# Shaping a nanobody against phosphoribosyl-AMP cyclohydrolase

Our target is phosphoribosyl-AMP cyclohydrolase from Hyphomicrobiales: MTETIETTRSFEPRFSPDGLIPAIVTDRRTGDVLMFAYMNKEALDETIASGIAHFWSRSRGKLWKKGEESGNLLQVADIRTDCDQDVVWLAADVQGDGVACHTGARSCFYRRVVQRPSGEPALEFADLPSPKETSK

Our starting nanobody, numbered sequentially like the target, is: QVQLQESGGGLVQAGGSLRLSCAASGSISSIRVVDWDRQAPGKQRELVATILRDGKTYYADSVKGRFTISRDNAKNTVYLQMNSLKPEDTAVYYCNAKAISETTIFAKYWGQGTQVTVSS

A model of the two together, with the target as the first chain:
């Protein structure tokens, strides 16, 4: 019997030729996308072993434990992979100040693409609301 | 399987100390992360302290310098030492542990809670 990548029960993450797999991080409570980063095999293995999100820093060439210095750890509650196993999805609880972005924003996706009157795309700052923040 | 039981709560005067214990039944080496949370009456639960598998610790700003989380692997127990207690620390304290189970790689277990009351 020959299984395909879409039908196998084996976890067979498909790393790029550079040894990386994309990782999407969402807030476990809300489903909001918090950040996107890359993992190499070491980062993925350490994330599973520790329960704390680790990534590979392309700019620094290093393993990176998210939130290690700030205390804004991403405690992983679930990992999923896509149909051909070339992306992973982490559902996480954000510890500390509740911010996942080094800029201080809750999410690294804190800007919306909008239309200028001239017709060209532009950015508008539009923070994602915290689970603790309620619109009153 | 991991089961958690908190103890060590009670009534204490402001400025006093208490040591909470979270005893785990089962292998503590299967536990990745242990948190202490607290919930005061009418308030949302808040994270107080975390100890990671490698022993690193993290604290809420409201308790930094006063509370210390630690682990004794020989006793399968995690502690929260609470010094310089304030009335604002009054709450039910819960431990929770994140671990690998037989059926999931991200299992979470909770204790029943222990009451801490700090009088002025």
């Amino acid at each position: 019997m020959t299984e395909t990548i879409e039908t196998t029960r084996s976890f067979e993450p498909r790393f790029s030729p550079d040894g990386l797999i994309p990782a999407i991080v969402t807030d476990r409570r809300t489903g909001d996308v918090l950040m996107f980063a890359y993992m190499n095999k070491e980062a993925l293995d350490e994330t599973i072993a520790s329960g704390i999100a680790h990534f590979w820093s392309r700019s620094r060439g290093k393993l990176w434990k998210k939130g290690e210095e700030s205390g804004n750890l991403l405690q992983v509650a679930d990992i999923r992979t896509d149909c051909d196993q070339d992306v992973v999805w982490l559902a996480a609880d954000v510890q500390g100040d509740g911010v996942a972005c080094h800029t201080g924003a809750r999410s690294c996706f804190y800007r919306r693409v909008v239309q200028r009157p001239s017709g060209e795309p532009a950015l508008e700052f539009a923070d994602l609301p915290s689970p603790k923040e309620t619109s009153k | 399987q991991v089961q958690l039981q908190e103890s060590g709560g009670g009534l204490v005067q402001a400025g006093g100390s208490l040591r909470l214990s979270c005893a785990a039944s089962g292998s503590i080496s299967s536990i990745r992360v242990v948190d202490w949370d607290r919930q005061a009456p009418g308030k949302q639960r808040e994270l107080v302290a975390t100890i990671l598998r490698d022993g690193k610790t993290y604290y809420a700003d409201s308790v930094k310098g006063r509370f210390t989380i630690s682990r004794d692997n020989a006793k399968n127990t995690v502690y929260l030492q609470m010094n310089s207690l304030k009335p604002e620390d009054t709450a039910v304290y819960y431990c929770n542990a994140k671990a690998i189970s037989e059926t999931t790689i991200f299992a979470k277990y909770w204790g029943q809670g222990t009451q801490v009351t700090v009088s002025s």

All structures and outcomes here are computed rather than measured, so real binding may differ.

## 1. Y58E

We begin with Y58E in the binder's CDR2. Tyr58 hydrogen-bonds to the backbone of target Glu68 and rests against Glu68, Gly71 and Leu73. The predicted grip is greatly loosened.

The variant has no reliable pose. Glutamate probably gives up the ring's packing while bringing negative charge near an acidic target residue. The starting design remains our reference, the best so far.

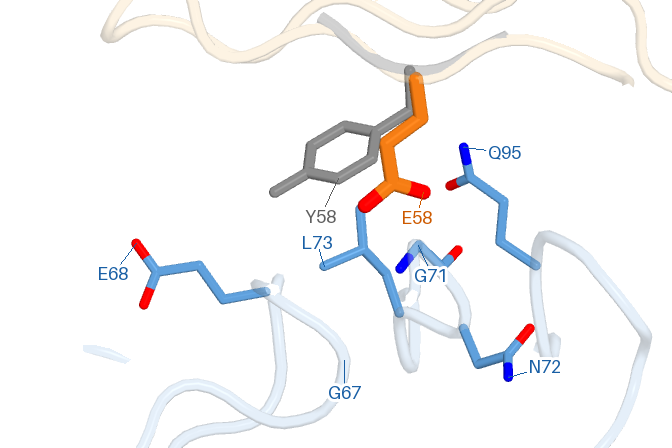
Y58E on the reference pose, with the old side chain gray, the new one orange, and target Glu68, Gly71, Leu73 and their neighbors blue. In every panel, a dashed line is a polar contact in that particular model; the text counts only contacts that most of the models share.

## 2. T50Q

Here we examine T50Q. Binder Thr50, in CDR2, both touches and hydrogen-bonds to target Gln95. Predicted binding is diminished.

Glutamine keeps the hydrogen bond but loses the packing. Binder Asp35 also loses its bond to target Gln75, and binder Leu47 and Leu52 lose their packing against target Gln95 and Ile52, respectively. The longer side chain may push the surfaces apart, and Thr50 stays.

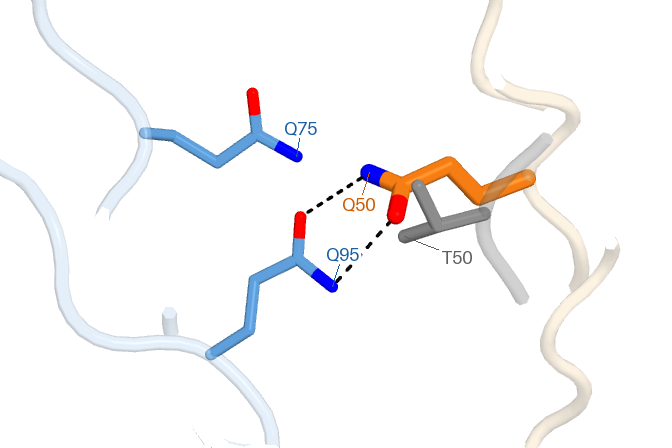
T50Q beside target Gln75 and Gln95.

## 3. V33R

Now take V33R in CDR1, where the binder's valine only grazes target Ser50, Ile52 and Gln75. Against the reference, the prediction is far worse.

No convincing complex emerges, perhaps because a long, charged side chain cannot fit this space. The replacement is dropped.

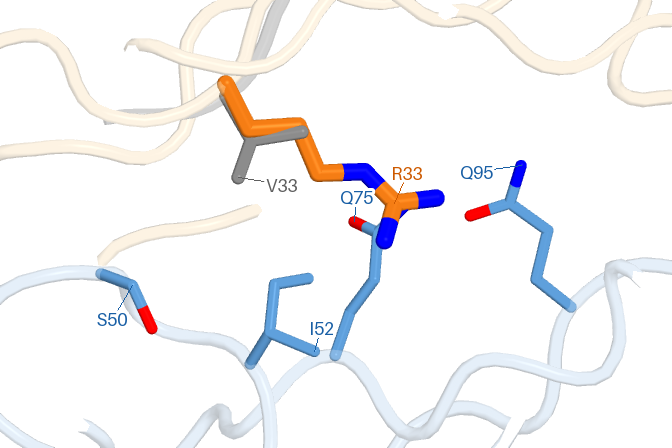
V33R on the reference pose, near target Ser50, Ile52, Gln75 and Gln95.

## 4. V33I

The same lightly contacting valine is altered by V33I. The modelled grip tightens.

Isoleucine settles against target Gly51, Ile52 and Gln75. Its extra carbon plausibly fills a small gap without adding charge. This design becomes the reference.

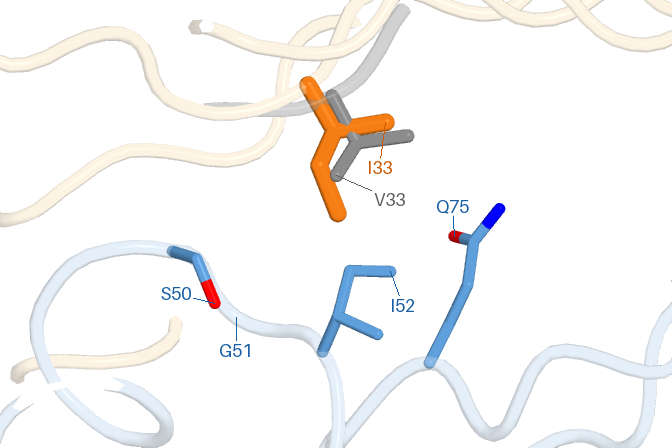
V33I with target Ser50, Gly51, Ile52 and Gln75.

## 5. K56R and K98H

Consider K56R together with K98H. Binder Lys56, in CDR2, forms a salt bridge with target Glu68 but sits near the target's positive Lys65. Binder Lys98, in CDR3, hydrogen-bonds to target Gln75. Expected binding is sharply diminished.

The variant cannot be placed with confidence. Arginine would preserve the repulsion from target Lys65, but either replacement could be responsible, and neither is kept.

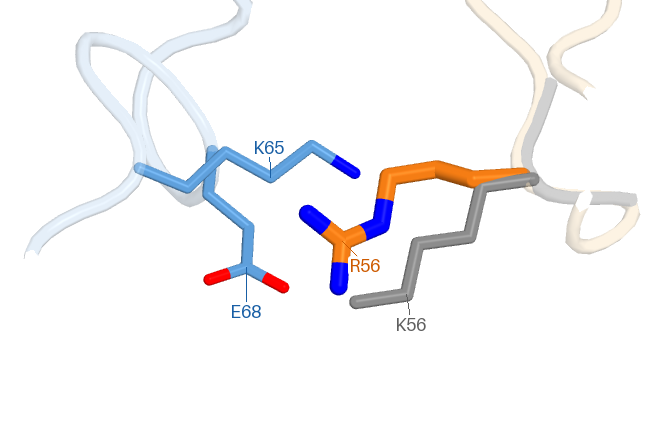
K56R on the reference pose, beside target Lys65 and Glu68.

## 6. K56D and K98N

Those same lysines, with the same partners, now undergo K56D and K98N. Compared with the reference, the pair is predicted to be better.

Binder Asp56 forms a salt bridge with target Lys65, although it lies near the like-charged Glu68. Binder Asn98 just brushes target Val76, and binder Arg32 gains contact with target Gly51. Pairing with the target's lysine may suit this mixed-charge patch, but we cannot separate the two replacements. Both carry forward.

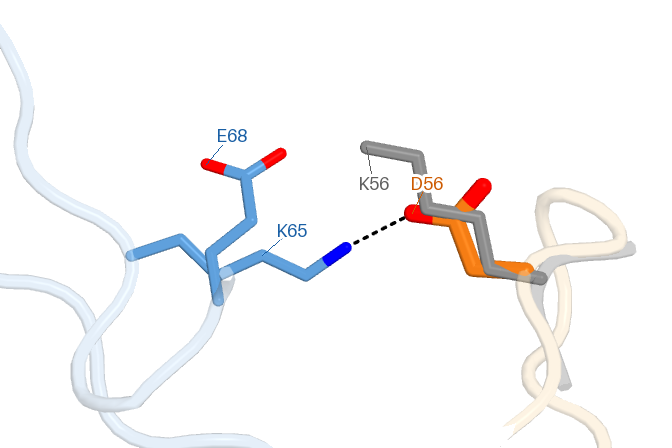
K56D beside target Lys65 and Glu68.

## 7. T103E

The binder is next altered by T103E, at a CDR3 position with no lasting target contact. Its predicted grip loosens.

Glutamate finds no steady partner either, so the contacts do not explain the loss. Thr103 stays.

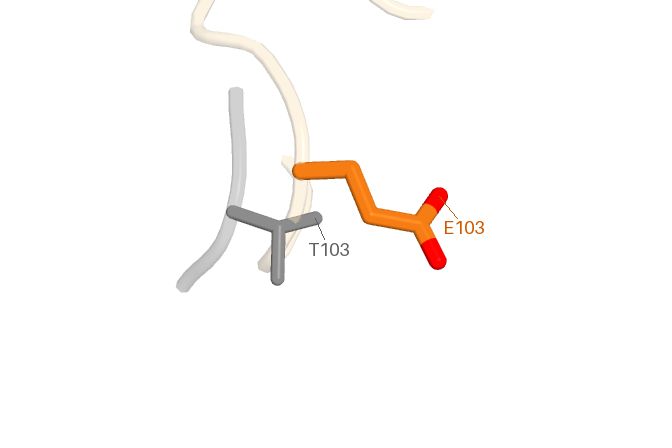
T103E, with no target residue near enough to draw.

## 8. S101G, T104S and I105L

Here we examine S101G, T104S and I105L, all in CDR3. Binder Ser101 and Thr104 make no persistent target contact, while Ile105 skims target Ile48. Predicted binding is enhanced.

Binder Leu105 now nestles against target Ile48, while the other two positions remain unengaged. A better hydrophobic fit is plausible, though altered loop flexibility could also contribute. All three enter the reference.

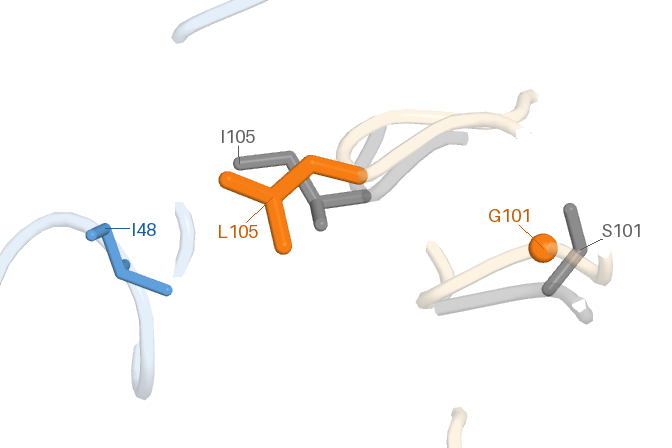
I105L and S101G, with target Ile48.

## 9. R32S, D35Y and L105E

Now R32S, D35Y and L105E arrive together. In CDR1, binder Arg32 hydrogen-bonds to the backbone of target Ile48 and lies along Ala49, Ser50 and Gly51. Binder Asp35 bonds to target Gln75, and binder Leu105 touches target Ile48. The computed result is far worse than the reference.

There is no dependable pose to inspect. Each replacement could remove a useful interaction, so we cannot single one out. All are discarded.

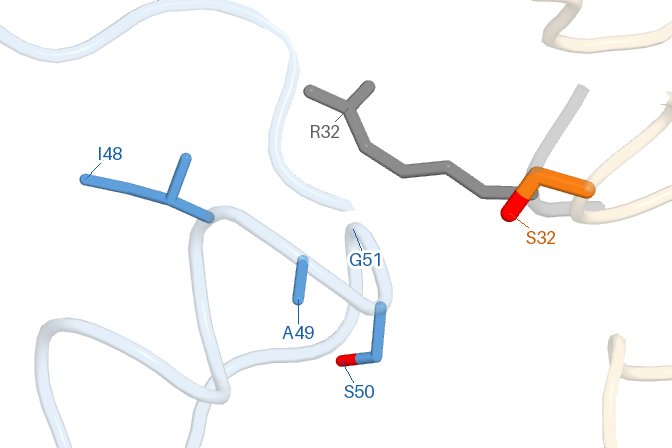
R32S on the reference pose, along target Ile48 to Gly51.

## 10. R32I

R32I alone replaces that arginine, which spans target Ile48 to Gly51. The expected grip is greatly loosened.

The binder's placement becomes uncertain. An isoleucine side chain cannot donate a hydrogen bond, which suggests that arginine's reach and polar tip matter at this end of the target's helix. Arg32 stays.

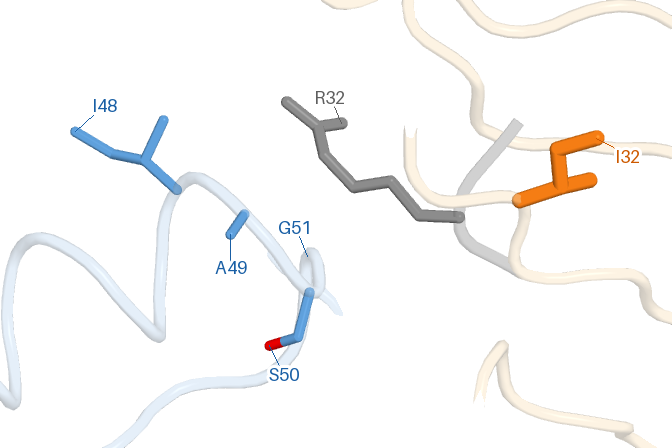
R32I on the reference pose, along target Ile48 to Gly51.

## 11. T50H, D54E and Y58K

We turn to T50H, D54E and Y58K in CDR2. Binder Thr50 bonds to target Gln95, and binder Asp54 forms a salt bridge with target Lys65. Binder Tyr58 bonds to the target's Glu68 backbone and leans on Gly71 and Leu73. Modelled binding is severely diminished.

No trustworthy pose results. Enlarging Thr50 and losing the tyrosine were each unfavorable earlier, so both may contribute, while the effect of D54E is unknown. The reference stands.

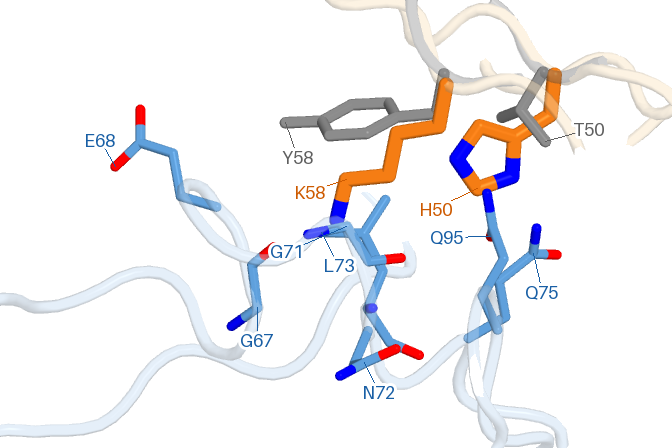
Y58K and T50H on the reference pose, with target residues including Glu68, Gly71, Leu73 and Gln95.

## 12. R32S, I33H and D35H

Next come R32S, I33H and D35H in CDR1. Between them, the original residues contact target Ile48 through Ile52, as well as Gln75. Set against the reference, the prediction is far worse.

The complex is left poorly defined. Losing binder Arg32 might be enough, though the histidines could also crowd the site. None is retained.

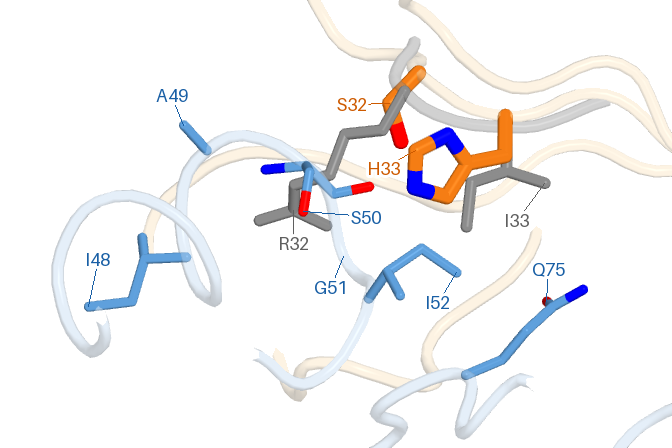
I33H and R32S on the reference pose, with target Ile48 to Ile52 and Gln75.

## 13. R32H, T50I and D56L

The binder is altered by R32H, T50I and D56L. The old side chains make polar contacts with the target's Ile48 backbone, Gln95 and Lys65, respectively. The predicted grip becomes much looser.

We get no reliable arrangement. Isoleucine and leucine cannot supply those polar interactions, and histidine may fall short of arginine's reach, but their shares of the loss are unresolved. The reference is unchanged.

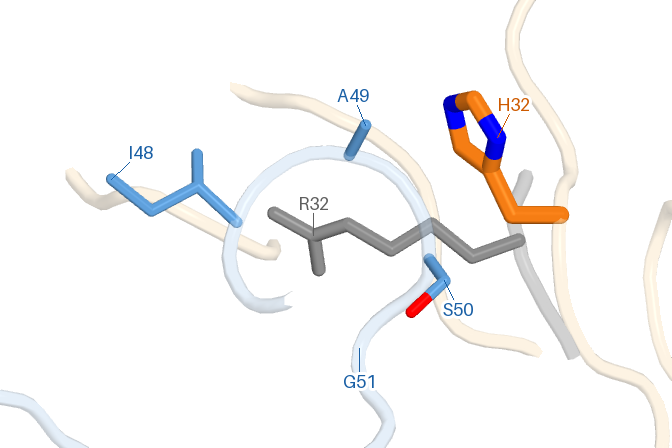
R32H on the reference pose, along target Ile48 to Gly51.

## 14. L105R

Here we examine L105R, replacing the CDR3 leucine that rests on target Ile48. Computed binding is greatly diminished.

The variant finds no clear pose. A charged side chain probably suits this hydrophobic contact poorly, and Leu105 stays.

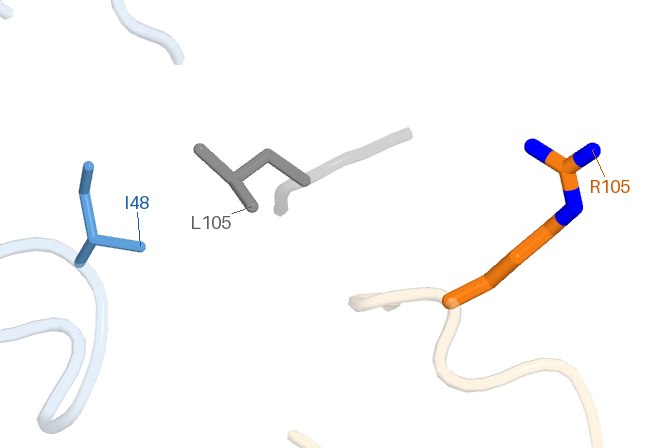
L105R on the reference pose, beside target Ile48.

## 15. I33V

I33V restores the binder's original valine where isoleucine touches target Gly51, Ile52 and Gln75. Against the reference, the prediction is about equivalent.

Valine still meets target Ile52 and Gln75 but loses Gly51, and binder Arg32 loses contact with target Ala49. The replacements adopted since step 4 may make the extra carbon less important. The reference keeps Ile33.

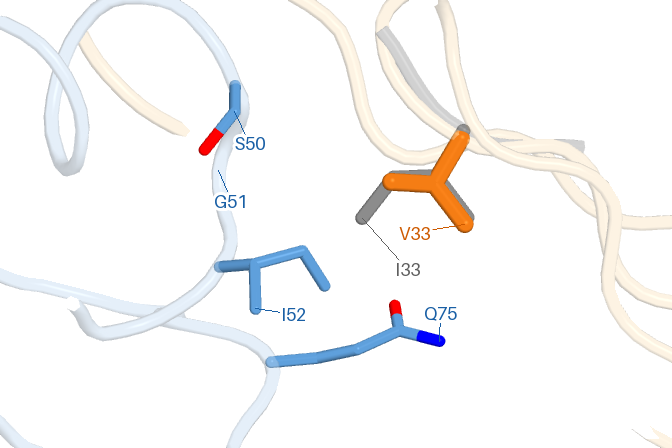
I33V with target Ser50, Gly51, Ile52 and Gln75.

## What this target wants

The best design comes from step 8 and is predicted to bind far better than the start. It carries V33I, K56D, K98N, S101G, T104S and I105L.

Its sequence is: QVQLQESGGGLVQAGGSLRLSCAASGSISSIRIVDWDRQAPGKQRELVATILRDGDTYYADSVKGRFTISRDNAKNTVYLQMNSLKPEDTAVYYCNANAIGETSLFAKYWGQGTQVTVSS

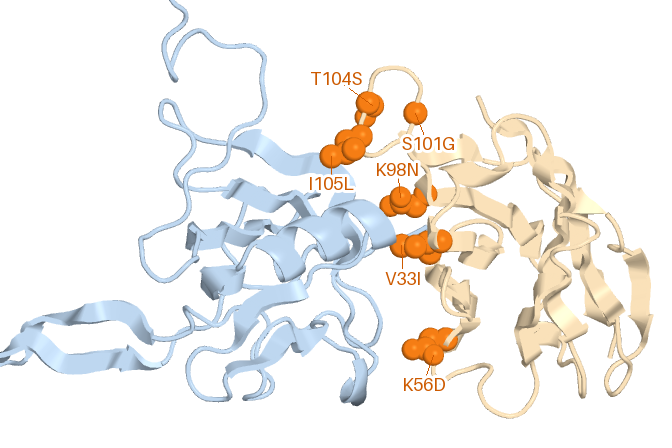
The whole final complex, with the target pale blue, the binder pale orange and the side chains that differ from the start as orange spheres.

So what do the predictions favor? The clearest lessons come from single replacements. They support binder Arg32 reaching the target's Ile48 backbone, aromatic Tyr58 lying over target Gly71 and Leu73 while bonding to the Glu68 backbone, and hydrophobic Leu105 against target Ile48. Binder position 50 favors small, polar threonine facing target Gln95. Position 33 favors a compact hydrophobic residue, with valine doing about as well as isoleucine in the final design.

Other contacts in this confidently modelled interface are never tested alone. Binder Asp54 and Asp56 pair with target Lys65, binder Asp35 bonds to target Gln75, and binder Asn98 now bonds to the target's Val76 backbone. Binder Leu52 covers target Ile52 and Leu73, while binder Phe106 lies along the target strand from Val76 to Ile79.

The predictions argue against isoleucine at binder position 32, arginine at 33 or 105, glutamine at 50, and glutamate at 58 or 103. They favor keeping the anchoring hydrogen bonds and making modest changes of shape around them.